Side-chain changes in an antibody Fv against halobacterial HicA

The antibody covers a patch of HicA, the toxin of a toxin-antitoxin pair from Halobacteria, made up of a lysine-bearing helix, neighbouring strands, a cluster of methionines and an acidic tail. All structures and shifts in binding are computed from modelled interfaces, not measured.

Target: MPEPLRAKSGELTVDEILAAVREGRRVLVEAEMMGSVHEVSLRHDGTTFYCDTPTTLHKHEDEEGMRNCILKMGYARDEE

Starting design: VH: DVQLQESGPGLVKPSQSLSLTCSVTGYSSTSRVLWNWIRQFPGNKLEWMGYITYSGRTVYNPSLKNRVSITRDTSKNQFFLKLNSVTAEDTARYYCTRKIAFDIYWGQGTLVTVSA VL: DIVMTQSQKFMSTSVGDRVSITCKASQNDVEMVAWYQQKPGQSPKLLIYSATQRFTGVPDRFTGSGSGTDFTLTINNMKSEDLADYFCQQLHQIPDTFGAGTKLELK

In silico complex, binder last:
């Protein structure tokens, strides 16, 4: 099992995160929301993309849904 | 303190294009920002129209069927809405918003009436 | 598209009441839900994010609850300044759809 890839929000691009999760690697993002810091686990099990937050588990059936989740939540730096 | 101000013509004729500008002041740039357009119809129904990202990537509401485009001019801290082939059903108050995760700032909105 | 249904368009209430406004999603596992307050002549203001979390500066009489498909905004000890339109929004799936709104009115 590959080691999780750890990052703060904005350290990785959305494409870097997606590339890692497509290979089966977990990405752990340290995110600050409303004054609290928490860890989000981003992963793909071969079928489903997951955004696993401290309060909820978000599922996306395709990469575009996962991309939009990553961008909306501010986990990634957006670059071309 | 972030400020957003919508501007553009308040009256547009059917079949023409609606064009709006959102001018942004009082913020520092971040690669996590989403710039949205949201409209509110008579009767108060809200519709998300789309966003443009820091790098210029766009995501649109499919219900607008490729009539919408969102662009930006980073040198002026502005982003723009263009809606083609308008009808009376596009009459609404148009808001621009700045969103970073759940932190969202709304403009005051500008009324656009589509009428002959 | 995910449809967010606010089944009550109007709700009559009195100052001091406990008021619950509901929102139902058309599919399961919708967890990114926001609640907005809109007073006449103003833009919407965020009250609740992630279904249950109060936005900065929102009074603690506002609470969000629910998960999956059924979401509720509750106002405890309703005040006259709380008379407004209330909208839910899901941010789980593009397009980010809103409920049709619930207007609180005095009895």
């Amino acid at each position: 099992m590959p080691e999780p890839l750890r990052a703060k929000s904005g350290e990785l691009t959305v494409d870097e995160i997606l590339a890692a999760v497509r290979e089966g690697r977990r990405v752990l993002v340290e995110a600050e929301m409303m004054g609290s810091v928490h860890e989000v686990s981003l992963r793909h099990d071969g079928t489903t993309f997951y955004c696993d937050t401290p309060t909820t588990l978000h599922k996306h059936e395709d990469e575009e849904g996962m991309r939009n989740c990553i961008l909306k939540m501010g986990y990634a730096r957006d670059e071309e | 303190d972030v400020q957003l101000q919508e501007s553009g013509p308040g009256l547009v004729k059917p079949s023409q294009s609606l064009s709006l500008t959102c001018s942004v002041t009082g913020y520092s740039s971040t690669s996590r920002v989403l710039w949205n357009w949201i409209r509110q119809f008579p009767g108060n129904k809200l519709e998300w129209m789309g966003y443009i990202t820091y790098s210029g990537r766009t995501v649109y509401n499919p219900s607008l069927k490729n009539r919408v485009s969102i662009t930006r001019d980073t040198s002026k801290n502005q982003f723009f809405l263009k809606l083609n082939s308008v009808t009376a059903e596009d009459t609404a108050r148009y808001y621009c918003t700045r969103k970073i995760a759940f932190d969202i700032y709304w403009g005051q909105g500008t009324l656009v009436t589509v009428s002959a | 598209d995910i449809v967010m249904t606010q089944s009550q368009k109007f709700m009559s209430t009195s100052v001091g009441d406990r008021v619950s406004i509901t929102c139902k999603a058309s599919q399961n596992d919708v967890e990114m839900v926001a609640w907005y307050q809109q007073k006449p002549g103003q833009s919407p203001k965020l009250l609740i994010y992630s279904a249950t979390q109060r936005f900065t500066g929102v009074p603690d009489r506002f609470t969000g609850s629910g998960s999956g498909t059924d979401f509720t905004l509750t106002i405890n000890n309703m005040k006259s300044e709380d008379l407004a339109d209330y909208f839910c929004q899901q941010l789980h799936q593009i397009p980010d759809t809103f409920g049709a709104g619930t207007k609180l009115e005095l009895k």

Numbering is sequential along each chain. Antibody residues are marked heavy or light, and all others belong to the target. At the start, heavy Leu34, light Leu91 and light Asp96 surround Lys72, heavy Phe102 lies against Met33 and Met73, and heavy Thr53 and heavy Ser55 hydrogen-bond to Asp78. Each step modifies the current lead, the best design so far.

Step 1, heavy Tyr51 to Asn with light Glu31 to Gln, is predicted to be harmful and is dropped. The tyrosine grazes Asn68 and Leu71, and the glutamate rests on Thr56. The variant has no reliable modelled placement, so the cause is unclear.

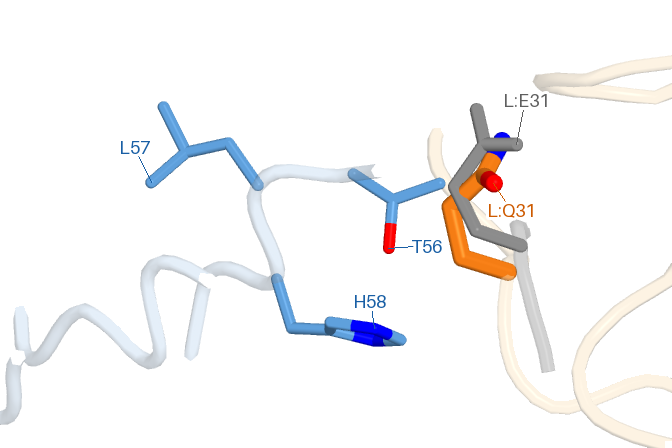
Light Glu31 to Gln near Thr56, Leu57 and His58, with the old side chain gray, the new one orange and target residues blue. Each close-up shows one of several predicted models, with close polar atoms joined by dashes; the text follows the consensus of the predictions, so the two can differ.

In step 2, light Phe55 to Ala is predicted to be helpful and gives the current lead. This CDR-L2 position gives up most of its contact with Met34, while light Leu91 settles against Lys72 and heavy Ser31 loses a backbone hydrogen bond to Asp78. Removing the ring may let the antibody sit differently.

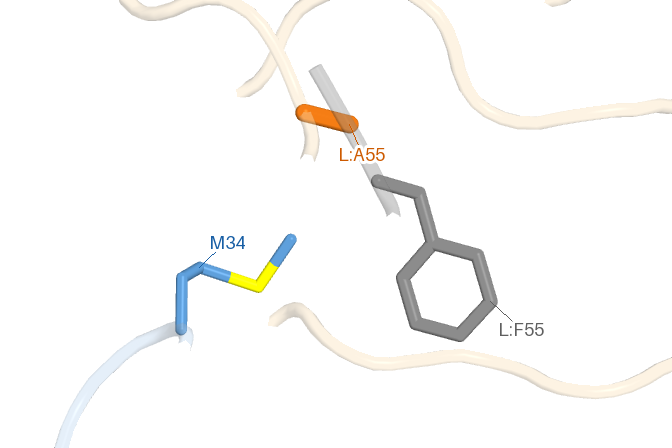
Light Phe55 to Ala beside Met34.

Step 3, light Asp29 to Thr, is predicted to be very harmful and is discarded. The CDR-L1 aspartate only skims Lys59, and threonine has no steady partner. Lost charge attraction may matter, as may distant rearrangements, including the loss of heavy Tyr54's backbone hydrogen bond to Asp78.

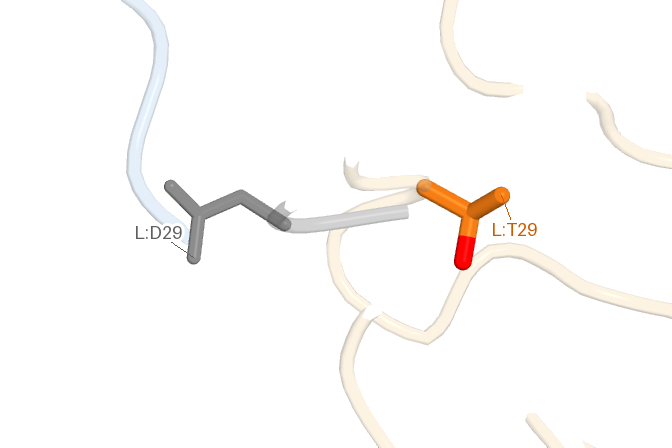
Light Asp29 to Thr, with the old binder laid onto the new pose.

Step 4 combines heavy Ala101 to Met, light Asp29 to Glu and light Leu91 to Glu, a set predicted to be harmful and not kept. The first two retain their contacts with Met73 and Lys59, respectively. Light Glu91 keeps the backbone hydrogen bond to Lys72 but stops packing against it, and heavy Asp103 leaves Met34. No single change can be blamed.

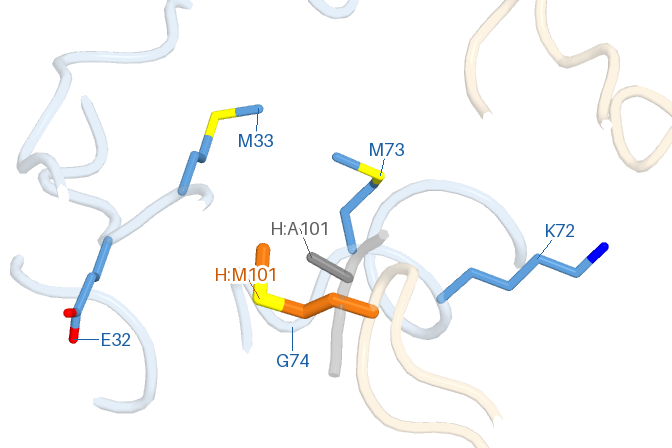
Heavy Ala101 to Met near Met33, Lys72 and Met73.

Heavy Tyr51 to Gln and light Ile94 to Leu, in step 5, are together predicted to be very harmful, so the current lead stands. Both original residues touch Asn68 on the helix, the tyrosine only lightly. With no dependable model of the new complex, the loss is unexplained.

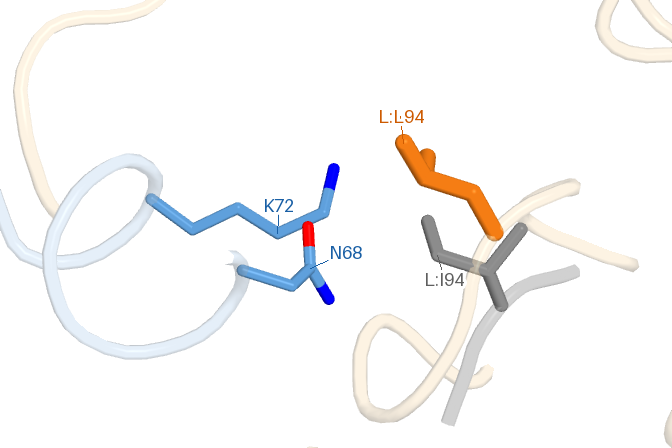
Light Ile94 to Leu near Asn68 and Lys72.

Step 6, heavy Leu34 to Arg, is predicted to be very harmful and is rejected. The CDR-H1 leucine lies against Lys72. The variant cannot be placed reliably, but arginine would plausibly crowd the lysine and repel its positive charge.

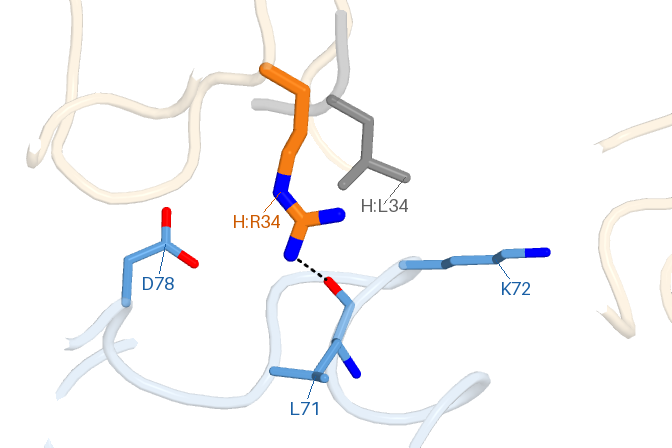
Heavy Leu34 to Arg near Leu71, Lys72 and Asp78.

Step 7 joins heavy Leu34 to Gly, heavy Tyr54 to Phe and light Leu91 to Ala; the trio is predicted to be very harmful and is dropped. Both leucines flank Lys72, and the tyrosine contacts Asp78. The new arrangement is uncertain, though shrinking both leucines probably strips nonpolar cover from the lysine.

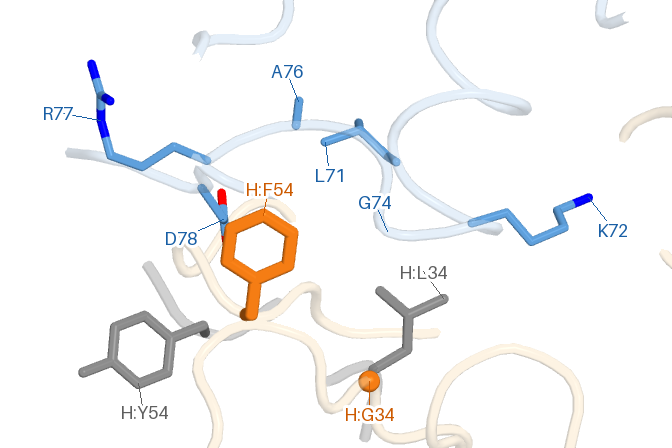
Heavy Tyr54 to Phe and heavy Leu34 to Gly near Lys72 and Asp78, with the variant laid onto the earlier pose.

In step 8, heavy Phe102 to Tyr with light Leu91 to Asp is predicted to be helpful, and both enter the current lead. The CDR-H3 ring, by now packed only against Met73, reaches Met33 and Met34 as well. Light Asp91 loses the leucine's packing but keeps the backbone hydrogen bond to Lys72 and brings a negative charge nearby. A like-charge approach between heavy Arg57 and Arg67 also disappears. Either change could account for the gain.

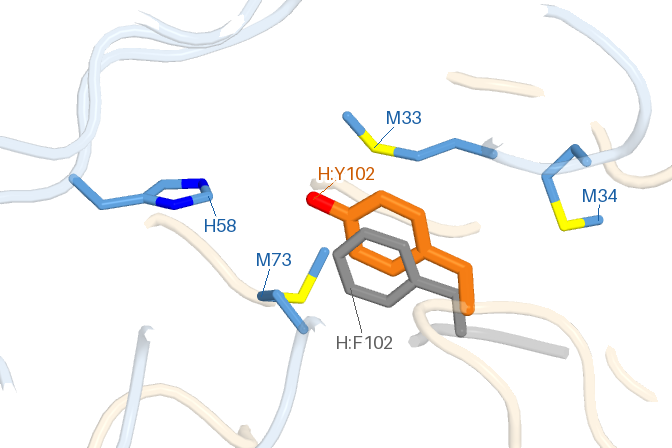
Heavy Phe102 to Tyr among Met33, Met34, His58 and Met73.

Step 9, comprising heavy Tyr51 to Asp, heavy Asp103 to Leu and light Tyr49 to Trp, is predicted to be very harmful and is set aside. The first position brushes Lys72, and the other two rest on Met34. No trustworthy structure emerges to show which matters.

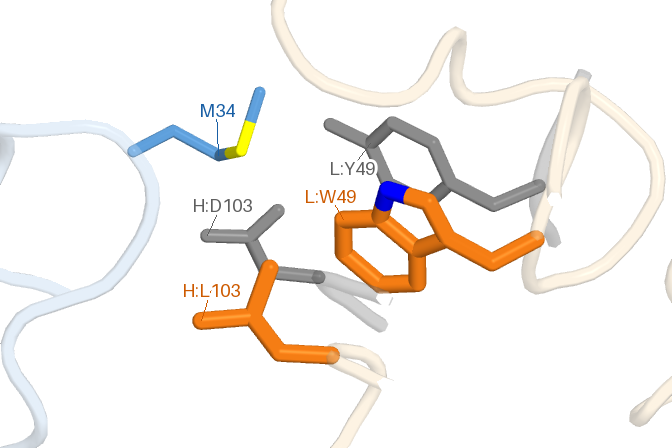
Light Tyr49 to Trp and heavy Asp103 to Leu beside Met34.

Heavy Arg57 to Lys, heavy Tyr102 to Arg and light Glu31 to Met make up step 10, which is predicted to be very harmful and is not kept. Beforehand, heavy Arg57 forms a salt bridge with Asp78, heavy Tyr102 sits among the methionines, and light Glu31 grazes Thr56 through His58. The new contacts are uncertain, but a charge in the nonpolar methionine cluster is a likely liability.

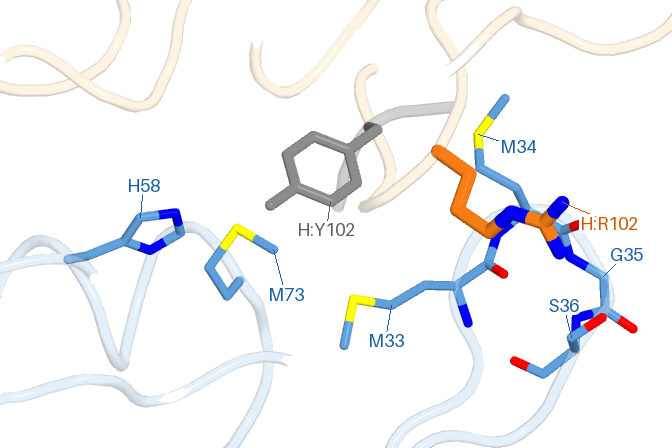
Heavy Tyr102 to Arg near Met33, Met34 and Met73, with the variant laid onto the earlier pose.

Step 11, with heavy Ser29 to Asn, light Glu31 to Thr and light Ile94 to Leu, is predicted to be helpful, and all three are carried forward. The threonine fits against Thr56 and His58 and hydrogen-bonds to the histidine, suggesting that a short hydroxyl side chain suits this strand. Heavy Asn29 has no steady contact, and light Leu94, also present in step 5, maintains contact with Asn68. Heavy Ser31 regains its bond to Asp78. The threonine is a plausible contributor but is not tested alone.

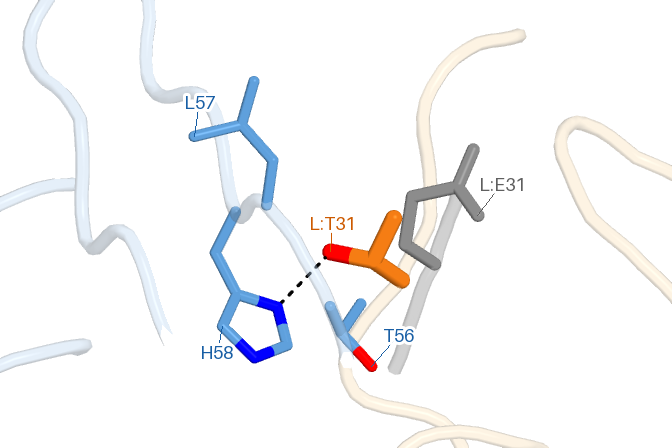
Light Glu31 to Thr beside Thr56, Leu57 and His58.

In step 12, light Tyr49 to Val is predicted to be harmless but no real gain, so the current lead keeps tyrosine. This framework position loses Met34, while heavy Lys99 moves against Lys72. The ring's contact appears dispensable or offset.

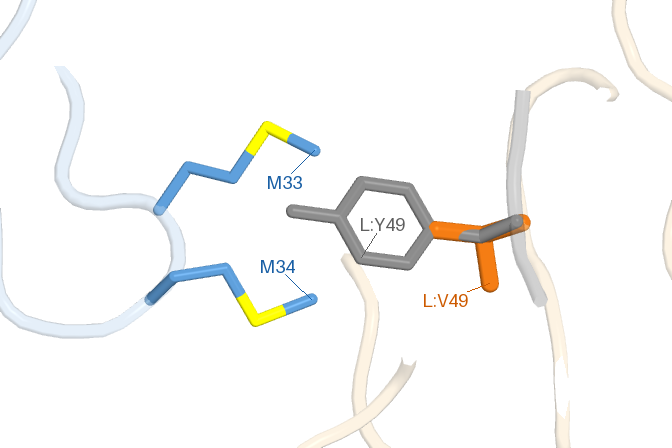
Light Tyr49 to Val near Met33 and Met34.

Step 13, heavy Leu34 to Ile, is predicted to be harmful, and leucine stays. Isoleucine only grazes Leu71 and Lys72, and heavy Ser31 loses Arg77 and Asp78, although hydrogen bonds form elsewhere. Since the two side chains are isomers, shape seems to matter as well as nonpolar character.

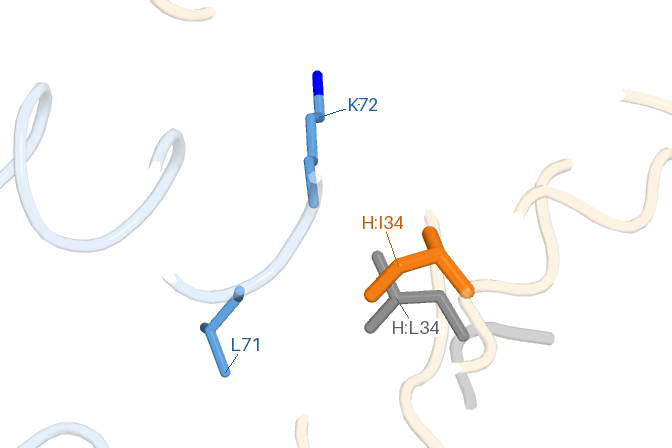
Heavy Leu34 to Ile beside Leu71 and Lys72.

Step 14 brings heavy Arg32 to Tyr, light Thr31 to Ile and light Gln93 to His, which are jointly predicted to be very harmful and are discarded. The tyrosine still touches Gly74 but lacks arginine's hydrogen bond to that backbone and its reach to Ser9 and Gly10. Isoleucine cannot hydrogen-bond to His58 and loses Thr56, and light His93 loses a faint contact with Asn68. The missing hydrogen bonds may explain the decline.

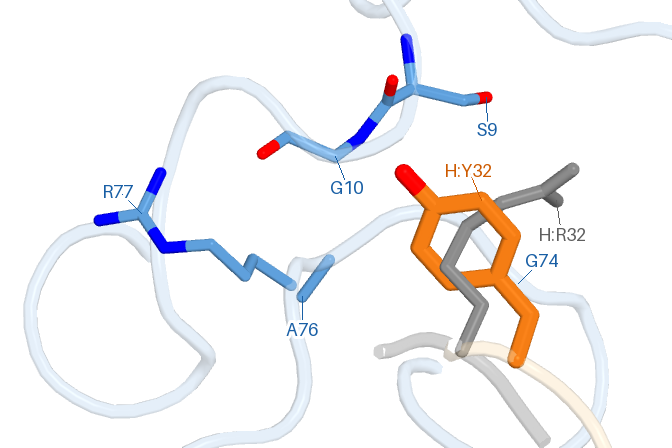
Heavy Arg32 to Tyr near Ser9, Gly10 and Gly74.

In step 15, the combination of heavy Tyr54 to Trp, light Thr56 to Leu and light Asp96 to Asn is predicted to be very harmful and is rejected. Tryptophan trades packing against Asp78 for a backbone hydrogen bond, light Leu56 loses Met34, and neutral light Asn96 forfeits the salt bridge to Lys72. That broken ion pair is a reasonable suspect, though it is not isolated.

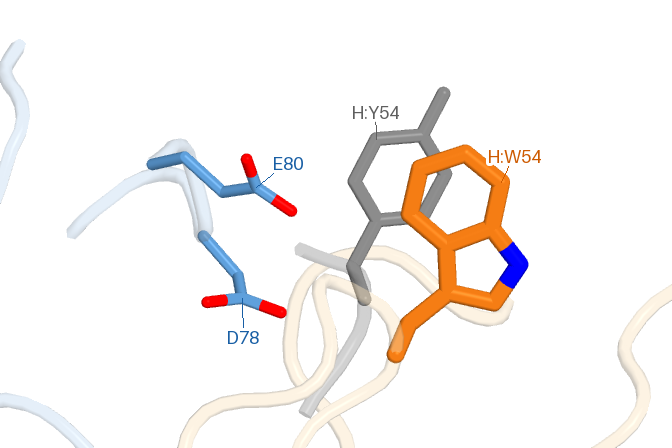
Heavy Tyr54 to Trp near Asp78 and Glu80.

Step 16, heavy Lys99 to Leu, is predicted to be helpful and is kept. The CDR-H3 lysine hardly reaches Lys72, whereas leucine packs against it. Heavy Tyr102 also gains contact with Lys72, and heavy Leu34 with Leu71. The change probably removes charge repulsion while covering the hydrocarbon stem of the target lysine.

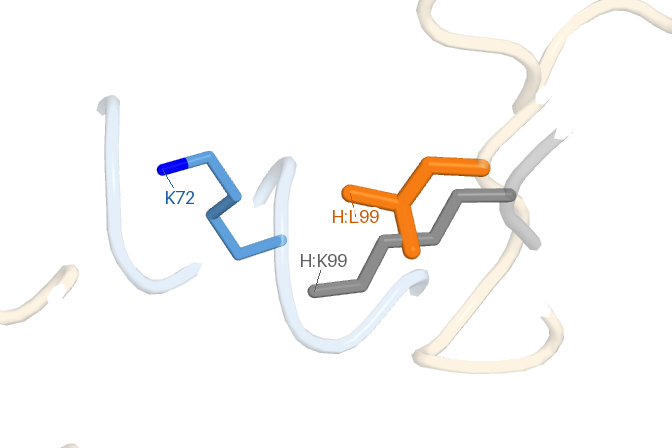
Heavy Lys99 to Leu beside Lys72.

This design is the best overall and is predicted to bind far better than the start. It carries heavy Asn29, Leu99 and Tyr102, and light Thr31, Ala55, Asp91 and Leu94.

Final design: VH: DVQLQESGPGLVKPSQSLSLTCSVTGYSNTSRVLWNWIRQFPGNKLEWMGYITYSGRTVYNPSLKNRVSITRDTSKNQFFLKLNSVTAEDTARYYCTRLIAYDIYWGQGTLVTVSA VL: DIVMTQSQKFMSTSVGDRVSITCKASQNDVTMVAWYQQKPGQSPKLLIYSATQRATGVPDRFTGSGSGTDFTLTINNMKSEDLADYFCQQDHQLPDTFGAGTKLELK

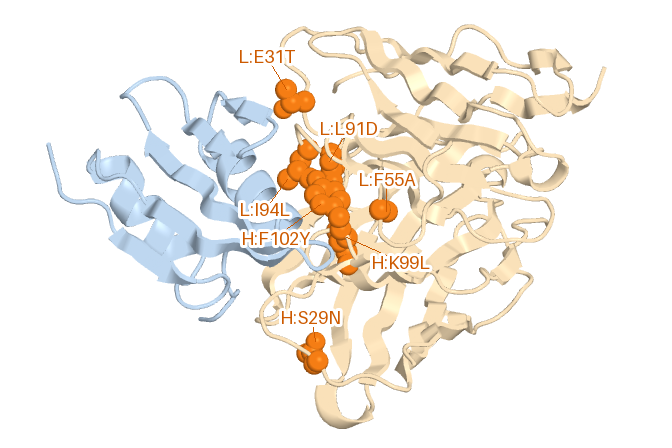
The final complex, with the target pale blue, the binder pale orange and side chains that differ from the start as orange spheres.

The predictions favor a binder built around Lys72, with leucines at heavy 34 and 99 packed against it and aspartates at light 91 and 96 pairing with its charge. They also favor tyrosine at heavy 102 against the methionines and a small hydrogen-bonding residue at light 31 for His58. Heavy Arg32 bonds to the Gly74 backbone, while heavy Thr53 and heavy Ser55, never varied, hold Asp78. The rings at light 49 and 55 appear unnecessary. The predictions argue against positive charge beside Lys72 and against reshaping heavy Leu34. Less certainly, because these changes come in groups, they disfavor charging heavy 102, neutralizing light Asp96 and replacing heavy Tyr51. Light Asp29 is also best retained, however slight its contact looks.